Engineer: An asparagine in a short loop, between a strand and a helix, marks this site on Coenzyme PQQ synthesis D from Bacillales. The binder is a nanobody.

Target sequence: MTKLQHQTLKRQENIETAELDGEWVLLNIETHSITKLNELGGSIWTLLEKYPTIPELTDQIVAEYGVDRTMVEQDIHLFVTELIGVGLLQYA

Starting nanobody: QLQLVESGGGLVQAGGSMRLSCAASRNSRPLLVGWHRQAPGKQRELVAKIVGTKTTYADSVKGRFTISRDNTKNTVYLQMNSLKVEDTAVYYCAAQVLSSPPTYWGQGTQVTVSS

How do they meet?

Analyst: Every structure and effect here comes from computational prediction, not measurement. Numbering is sequential along each chain, without an antibody scheme. The binder's CDR3 loop hydrogen bonds to that asparagine, target N38, while CDR1 rests on target L40 and CDR2 meets target E39, E64 and Y65. All edits are to the binder, and each variant is compared with the incumbent, the best design so far.

Engineer: Should I prioritize a variant with K54H, L98R and P102S?

Analyst: No, predicted binding falls sharply, and no reliable pose emerges. Binder L98 normally sits among target L40, I44, V72 and I76, a greasy patch that probably suits arginine poorly. K54H also removes the lysine that pairs with target E64, so the cause may be shared.

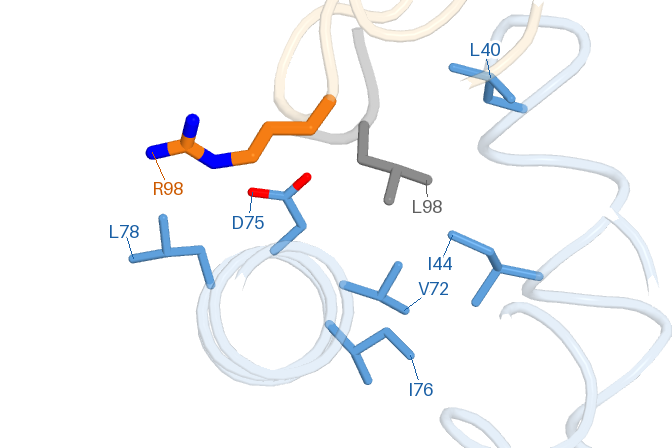
L98R, with the old side chain gray, the new one orange, and target residues including L40, I44 and V72 blue. Here and below, any dashes link polar atoms that lie close in one sampled model; the text goes by what most predictions agree on, which may be fewer bonds.

Engineer: After L31Y and Q96N, does the binder attach better?

Analyst: No, it is predicted to attach far less well, with no trustworthy placement. In the incumbent, binder L31 touches target L40, and binder Q96 hydrogen bonds to the backbone of target E39 and L40. Asparagine may be too short to reach, and tyrosine may crowd its neighbors.

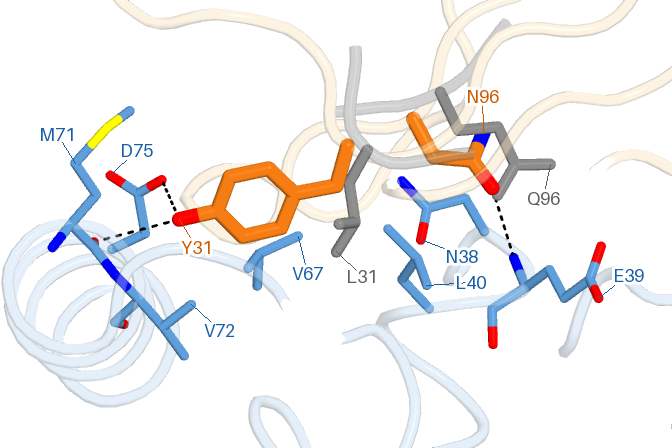
L31Y and Q96N beside target N38, E39 and L40.

Engineer: True or false: V51T with G52P would boost affinity.

Analyst: False; predicted affinity goes down. The pose shifts, with the new CDR2 proline against target L40, S43, I44 and Y65. Binder T51 gains a backbone hydrogen bond to that tyrosine, but binder T53 loses its bonds there. Proline may force an awkward turn where glycine is flexible.

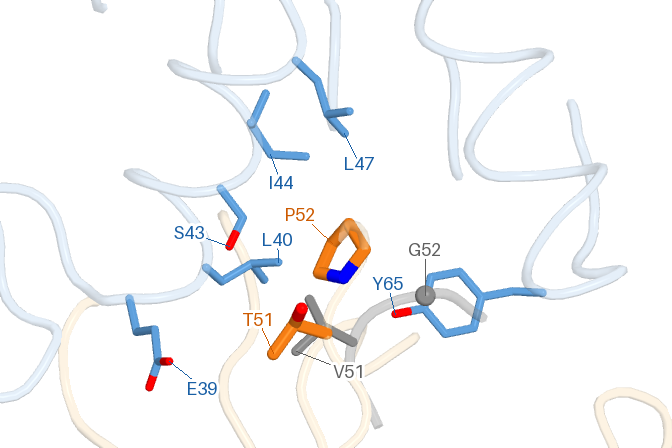
G52P and V51T near target L40, I44 and Y65, with the old binder laid onto the new pose.

Engineer: Could S100H, P101S and T103L boost binding?

Analyst: No, they likely reduce it greatly. Binder S100 and P101 normally offer their backbone to target N38. Changing this stretch of CDR3 may disturb that shape, though the variant's pose is too uncertain to tell.

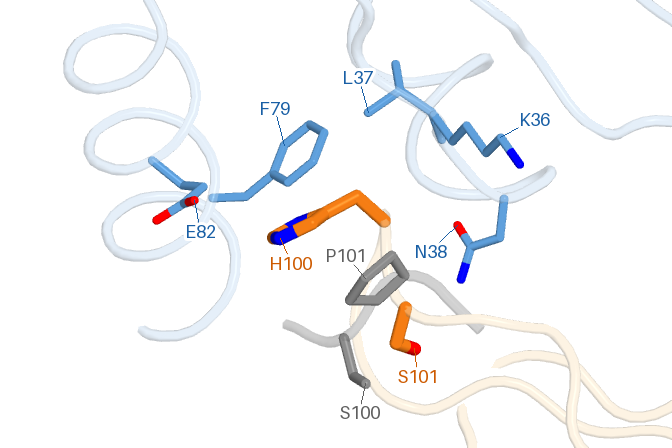
S100H and P101S near target N38, F79 and E82, with the variant laid onto the earlier pose.

Engineer: Pick the word for binding with R29N and P101L: stronger or weaker?

Analyst: Stronger, by prediction, and this becomes the incumbent. Binder R29 has no steady partner, whereas N29 lies against target M71. Binder L101 adds a backbone-to-backbone hydrogen bond with target N38 and reaches target F79 and E82. Leucine plausibly suits the phenylalanine ring, but either edit could supply the gain.

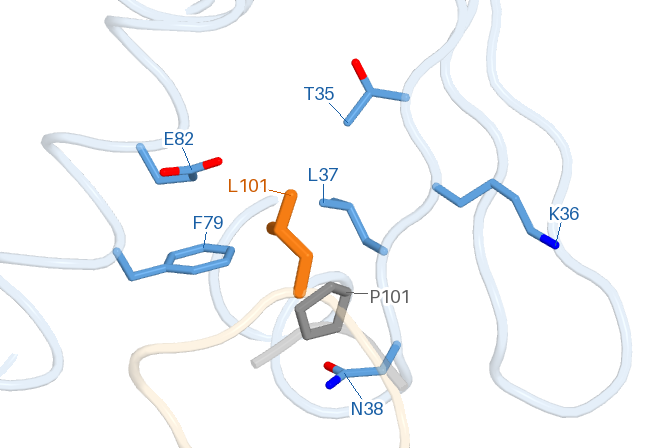
P101L beside target L37, N38, F79 and E82.

Engineer: Are V51I, L98F and P102E likely to make it stickier?

Analyst: No, likely less sticky. Binder F98 keeps the leucine's contacts with target L40 and V72 and spreads to I44, I61, D75 and I76. However, binder L101 loses its hydrogen bonds to target N38, so the ring may fill the patch at the loop's expense. Binder I51 still meets target Y65, but its bulk could also contribute.

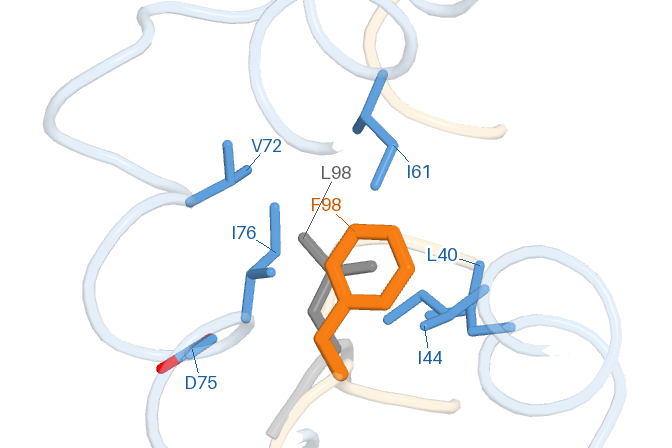
L98F among target L40, I44, I61 and V72.

Engineer: Does a variant with T53G, K54S and P102E deserve priority?

Analyst: No particular reason; predicted binding is about unchanged. CDR2 gives up a backbone bond to target Y65 and the salt bridge to target E64, which suggests both are dispensable here. Binder E102 bonds to target N38 through its backbone, as the proline does.

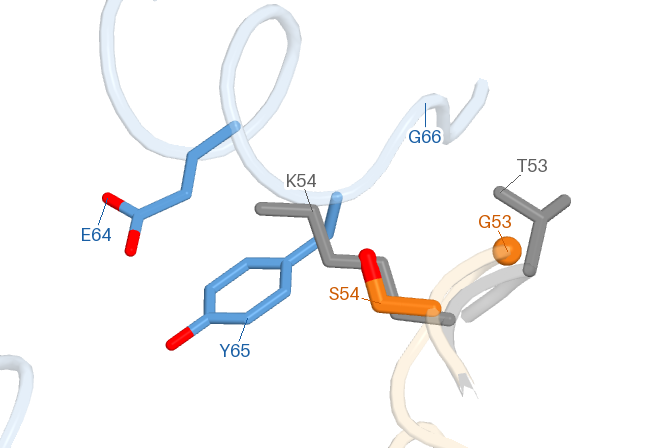
T53G and K54S beside target E64, Y65 and G66.

Engineer: Does it attach better after P30L and K54S?

Analyst: No, it is expected to attach about as before, so the incumbent stays. Binder position 30 has no lasting contact with either side chain. Serine again removes the bridge to target E64, and such charge pairs often contribute little when water competes for them.

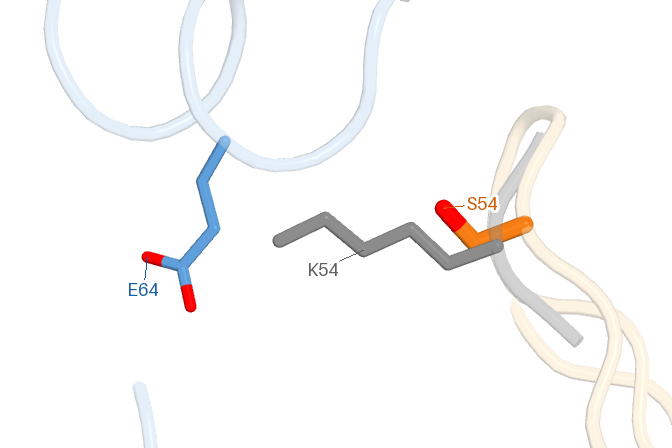
K54S beside target E64.

Engineer: True or false: Q96E, L101P and P102D would raise affinity.

Analyst: True, predicted affinity rises greatly, and this is the new incumbent, with N29 retained. Binder E96 keeps glutamine's hydrogen bonds to the backbone of target E39 and L40. The restored P101 keeps the leucine's contacts and adds target L37, while binder D102 keeps a backbone bond to target N38.

A carboxylate accepts hydrogen bonds well, which may outweigh the like charge of nearby target E39, and proline may steady the loop. Still, the contacts change too little to explain so large a gain or assign it to one edit.

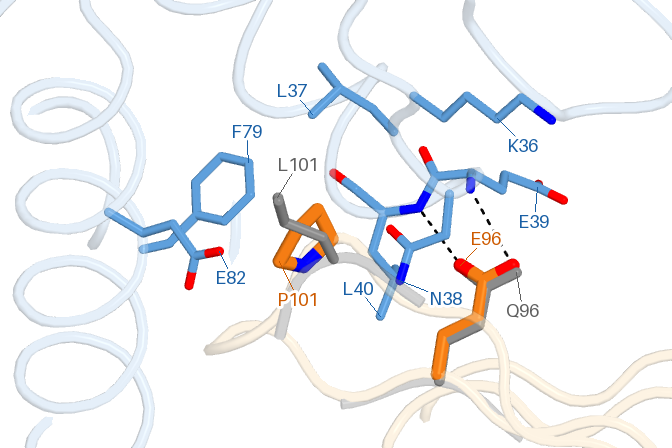
L101P and Q96E with target L37, N38, E39, L40 and F79.

Engineer: Could E96T with V97M strengthen binding?

Analyst: No, it likely weakens it greatly. Binder T96 touches only target N38, losing the bonds to the backbone of target E39 and L40. Binder M97 gains a backbone bond to target N38, apparently without compensating. As with Q96N, the side chain at 96 may simply be too short.

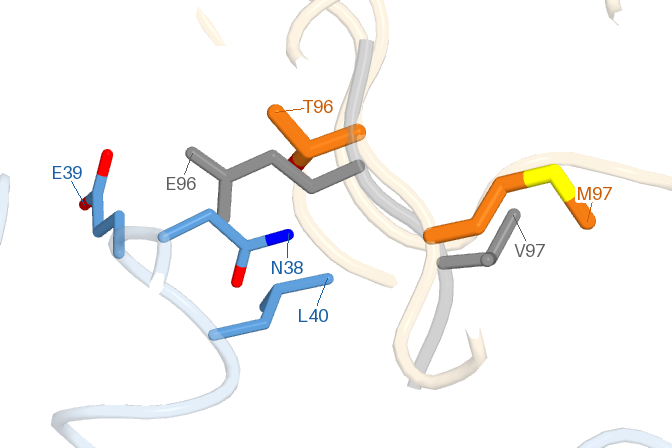
E96T and V97M beside target N38, E39 and L40.

Engineer: Stronger or weaker with N29F, K49R and G52K?

Analyst: Weaker, as modelled. Binder F29 loses the contact with target M71, while binder R49 preserves the salt bridge to target E39. The new lysine leans on target Y65, which glycine only grazes, but binder L32 comes off target L40. The cost may be spread across these changes.

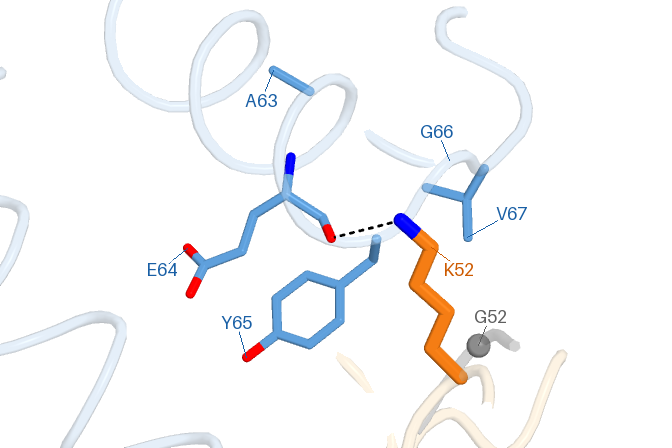
G52K near target E64, Y65 and V67.

Engineer: Would L31Q and T53I make it stickier?

Analyst: No, likely far less sticky. Binder L31 nestles against target L40 and Y65, whereas glutamine hydrogen bonds to target D75 instead. Losing that nonpolar cover is a plausible cost, even though binder I53 regains a backbone bond with target Y65.

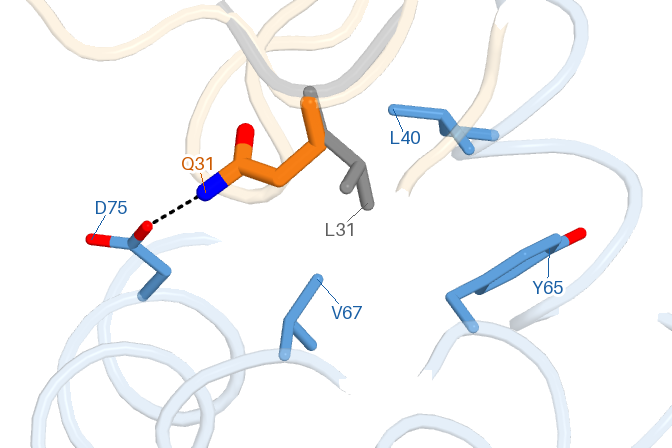
L31Q among target L40, Y65, V67 and D75.

Engineer: Should I prioritize S99G with D102G?

Analyst: No, computed binding falls. Binder S99 rests on target D75 and L78, while glycine only skims that helix. Binder G102 keeps its bond to target N38, but binder P101 loses target L37 and its backbone pairing with N38. The glycines may leave CDR3 too loose.

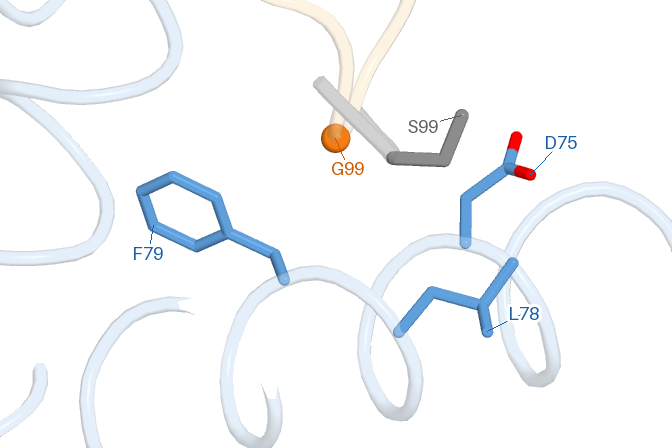
S99G beside target D75, L78 and F79.

Engineer: Is attachment better after K54V, V97I and S100D?

Analyst: No, it is predicted to be poorer. Binder V54 trades the bridge to target E64 for contact with target Y65, though K54S suggests that bridge matters little. Binder I97 stays peripheral and D100 keeps its backbone bond to target N38. Lost packing elsewhere, including binder L31 on target Y65, may matter more.

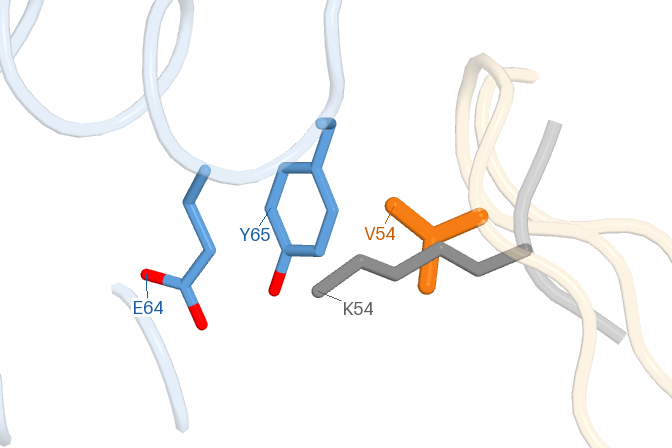
K54V beside target E64 and Y65.

Engineer: True or false: V51I with S99F would improve affinity.

Analyst: False; predicted affinity drops steeply. Binder F99 keeps target D75 but loses target L78, and binder P101 leaves target F79 and E82. The ring may push CDR3 off that helix. Binder I51 still meets target Y65, but cannot be ruled out.

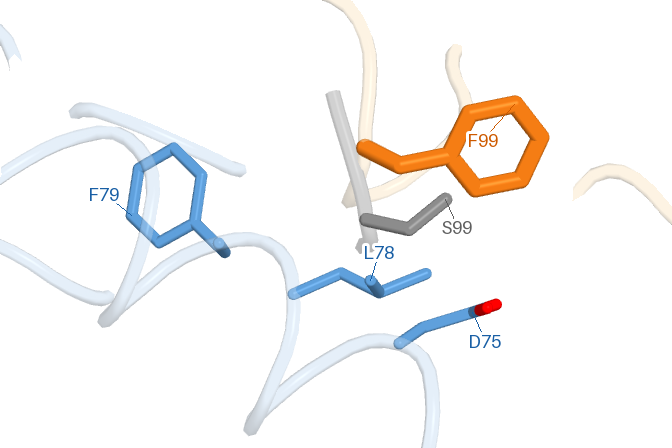
S99F beside target D75, L78 and F79.

Engineer: Could L32I and T53L boost binding?

Analyst: No, they likely reduce it greatly. Binder I32 still touches target E39 and L40, and binder L53 only brushes the surface, much like threonine. Elsewhere, the bridge to target E64 and the contact with target L78 disappear, but the contacts do not explain a drop this large.

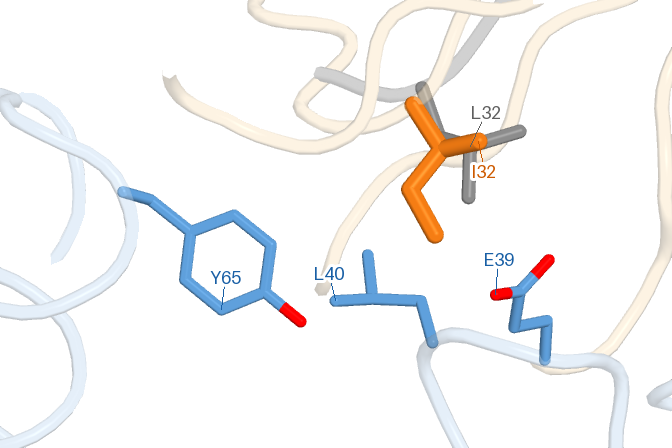
L32I near target E39, L40 and Y65.

Engineer: Stronger or weaker with V51I and D102P?

Analyst: Much weaker, by prediction. Binder P102 loses the aspartate's backbone bond to target N38. Binder I51 stays on target Y65, but binder L31 slips off it. Proline makes that bond in an earlier incumbent, so its effect probably depends on context, and isoleucine may crowd the tyrosine.

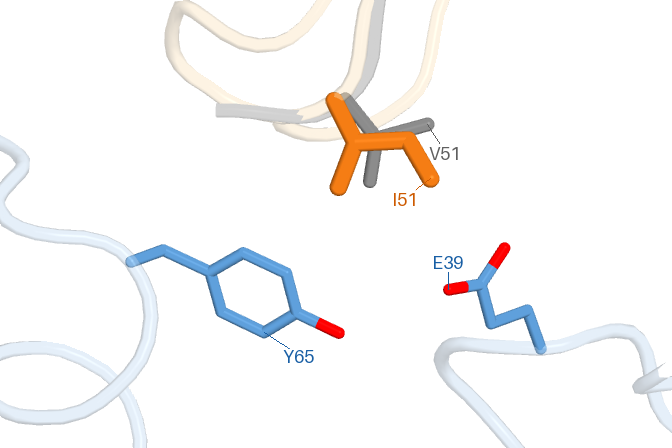
V51I near target E39 and Y65, with the old binder laid onto the new pose.

Engineer: Are K54N and P101V likely to make it stickier?

Analyst: No, likely less sticky. Binder N54 gives up the bridge to target E64. Binder V101 keeps the bonds to target N38 but loses target E82, and binder L98 comes away from target L40, I61 and D75. Proline's ring may help position the rest of this loop.

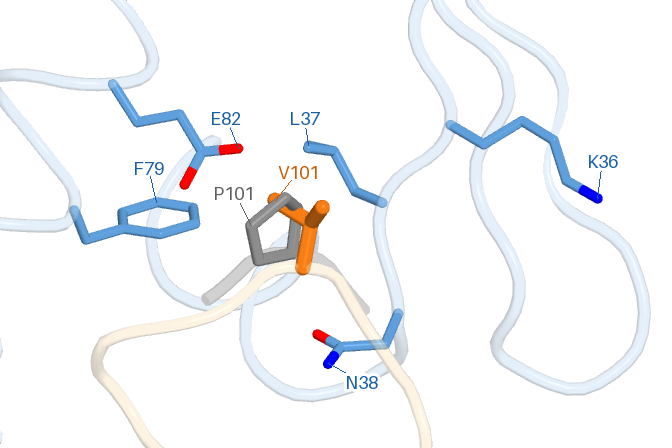
P101V beside target L37, N38, F79 and E82.

Engineer: Which design is best overall?

Analyst: The one carrying R29N, Q96E and P102D, with position 101 back to proline. It has a confidently modelled interface and is predicted to bind far better than the start.

Final sequence: QLQLVESGGGLVQAGGSMRLSCAASRNSNPLLVGWHRQAPGKQRELVAKIVGTKTTYADSVKGRFTISRDNTKNTVYLQMNSLKVEDTAVYYCAAEVLSSPDTYWGQGTQVTVSS

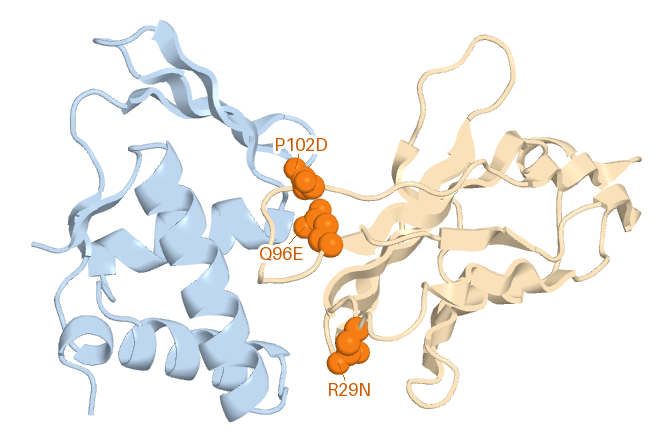
The final complex, target pale blue and binder pale orange, with side chains that differ from the start as orange spheres.

Engineer: What does this target want from a binder?

Analyst: The edits come in groups, so each preference is an inference. The predictions favor a CDR3 whose backbone at 100 to 102 hydrogen bonds to target N38, ideally with proline at 101 and aspartate at 102. They pair this with glutamate at 96, long enough to reach the backbone of target E39 and L40, leucine at 98 in the hydrophobic patch, and a small serine at 99.

Around that loop, they favor binder leucines at 31 and 32 over target L40, valine at 51 against target Y65, a positive charge at 49 facing target E39, and asparagine at 29 by target M71. The bridge to target E64 looks optional. They disfavor variants that shorten binder 96, put charge or a ring at 98, enlarge 51 or 99, make 31 polar, place bulky nonpolar groups at 53, or loosen CDR3 with glycines.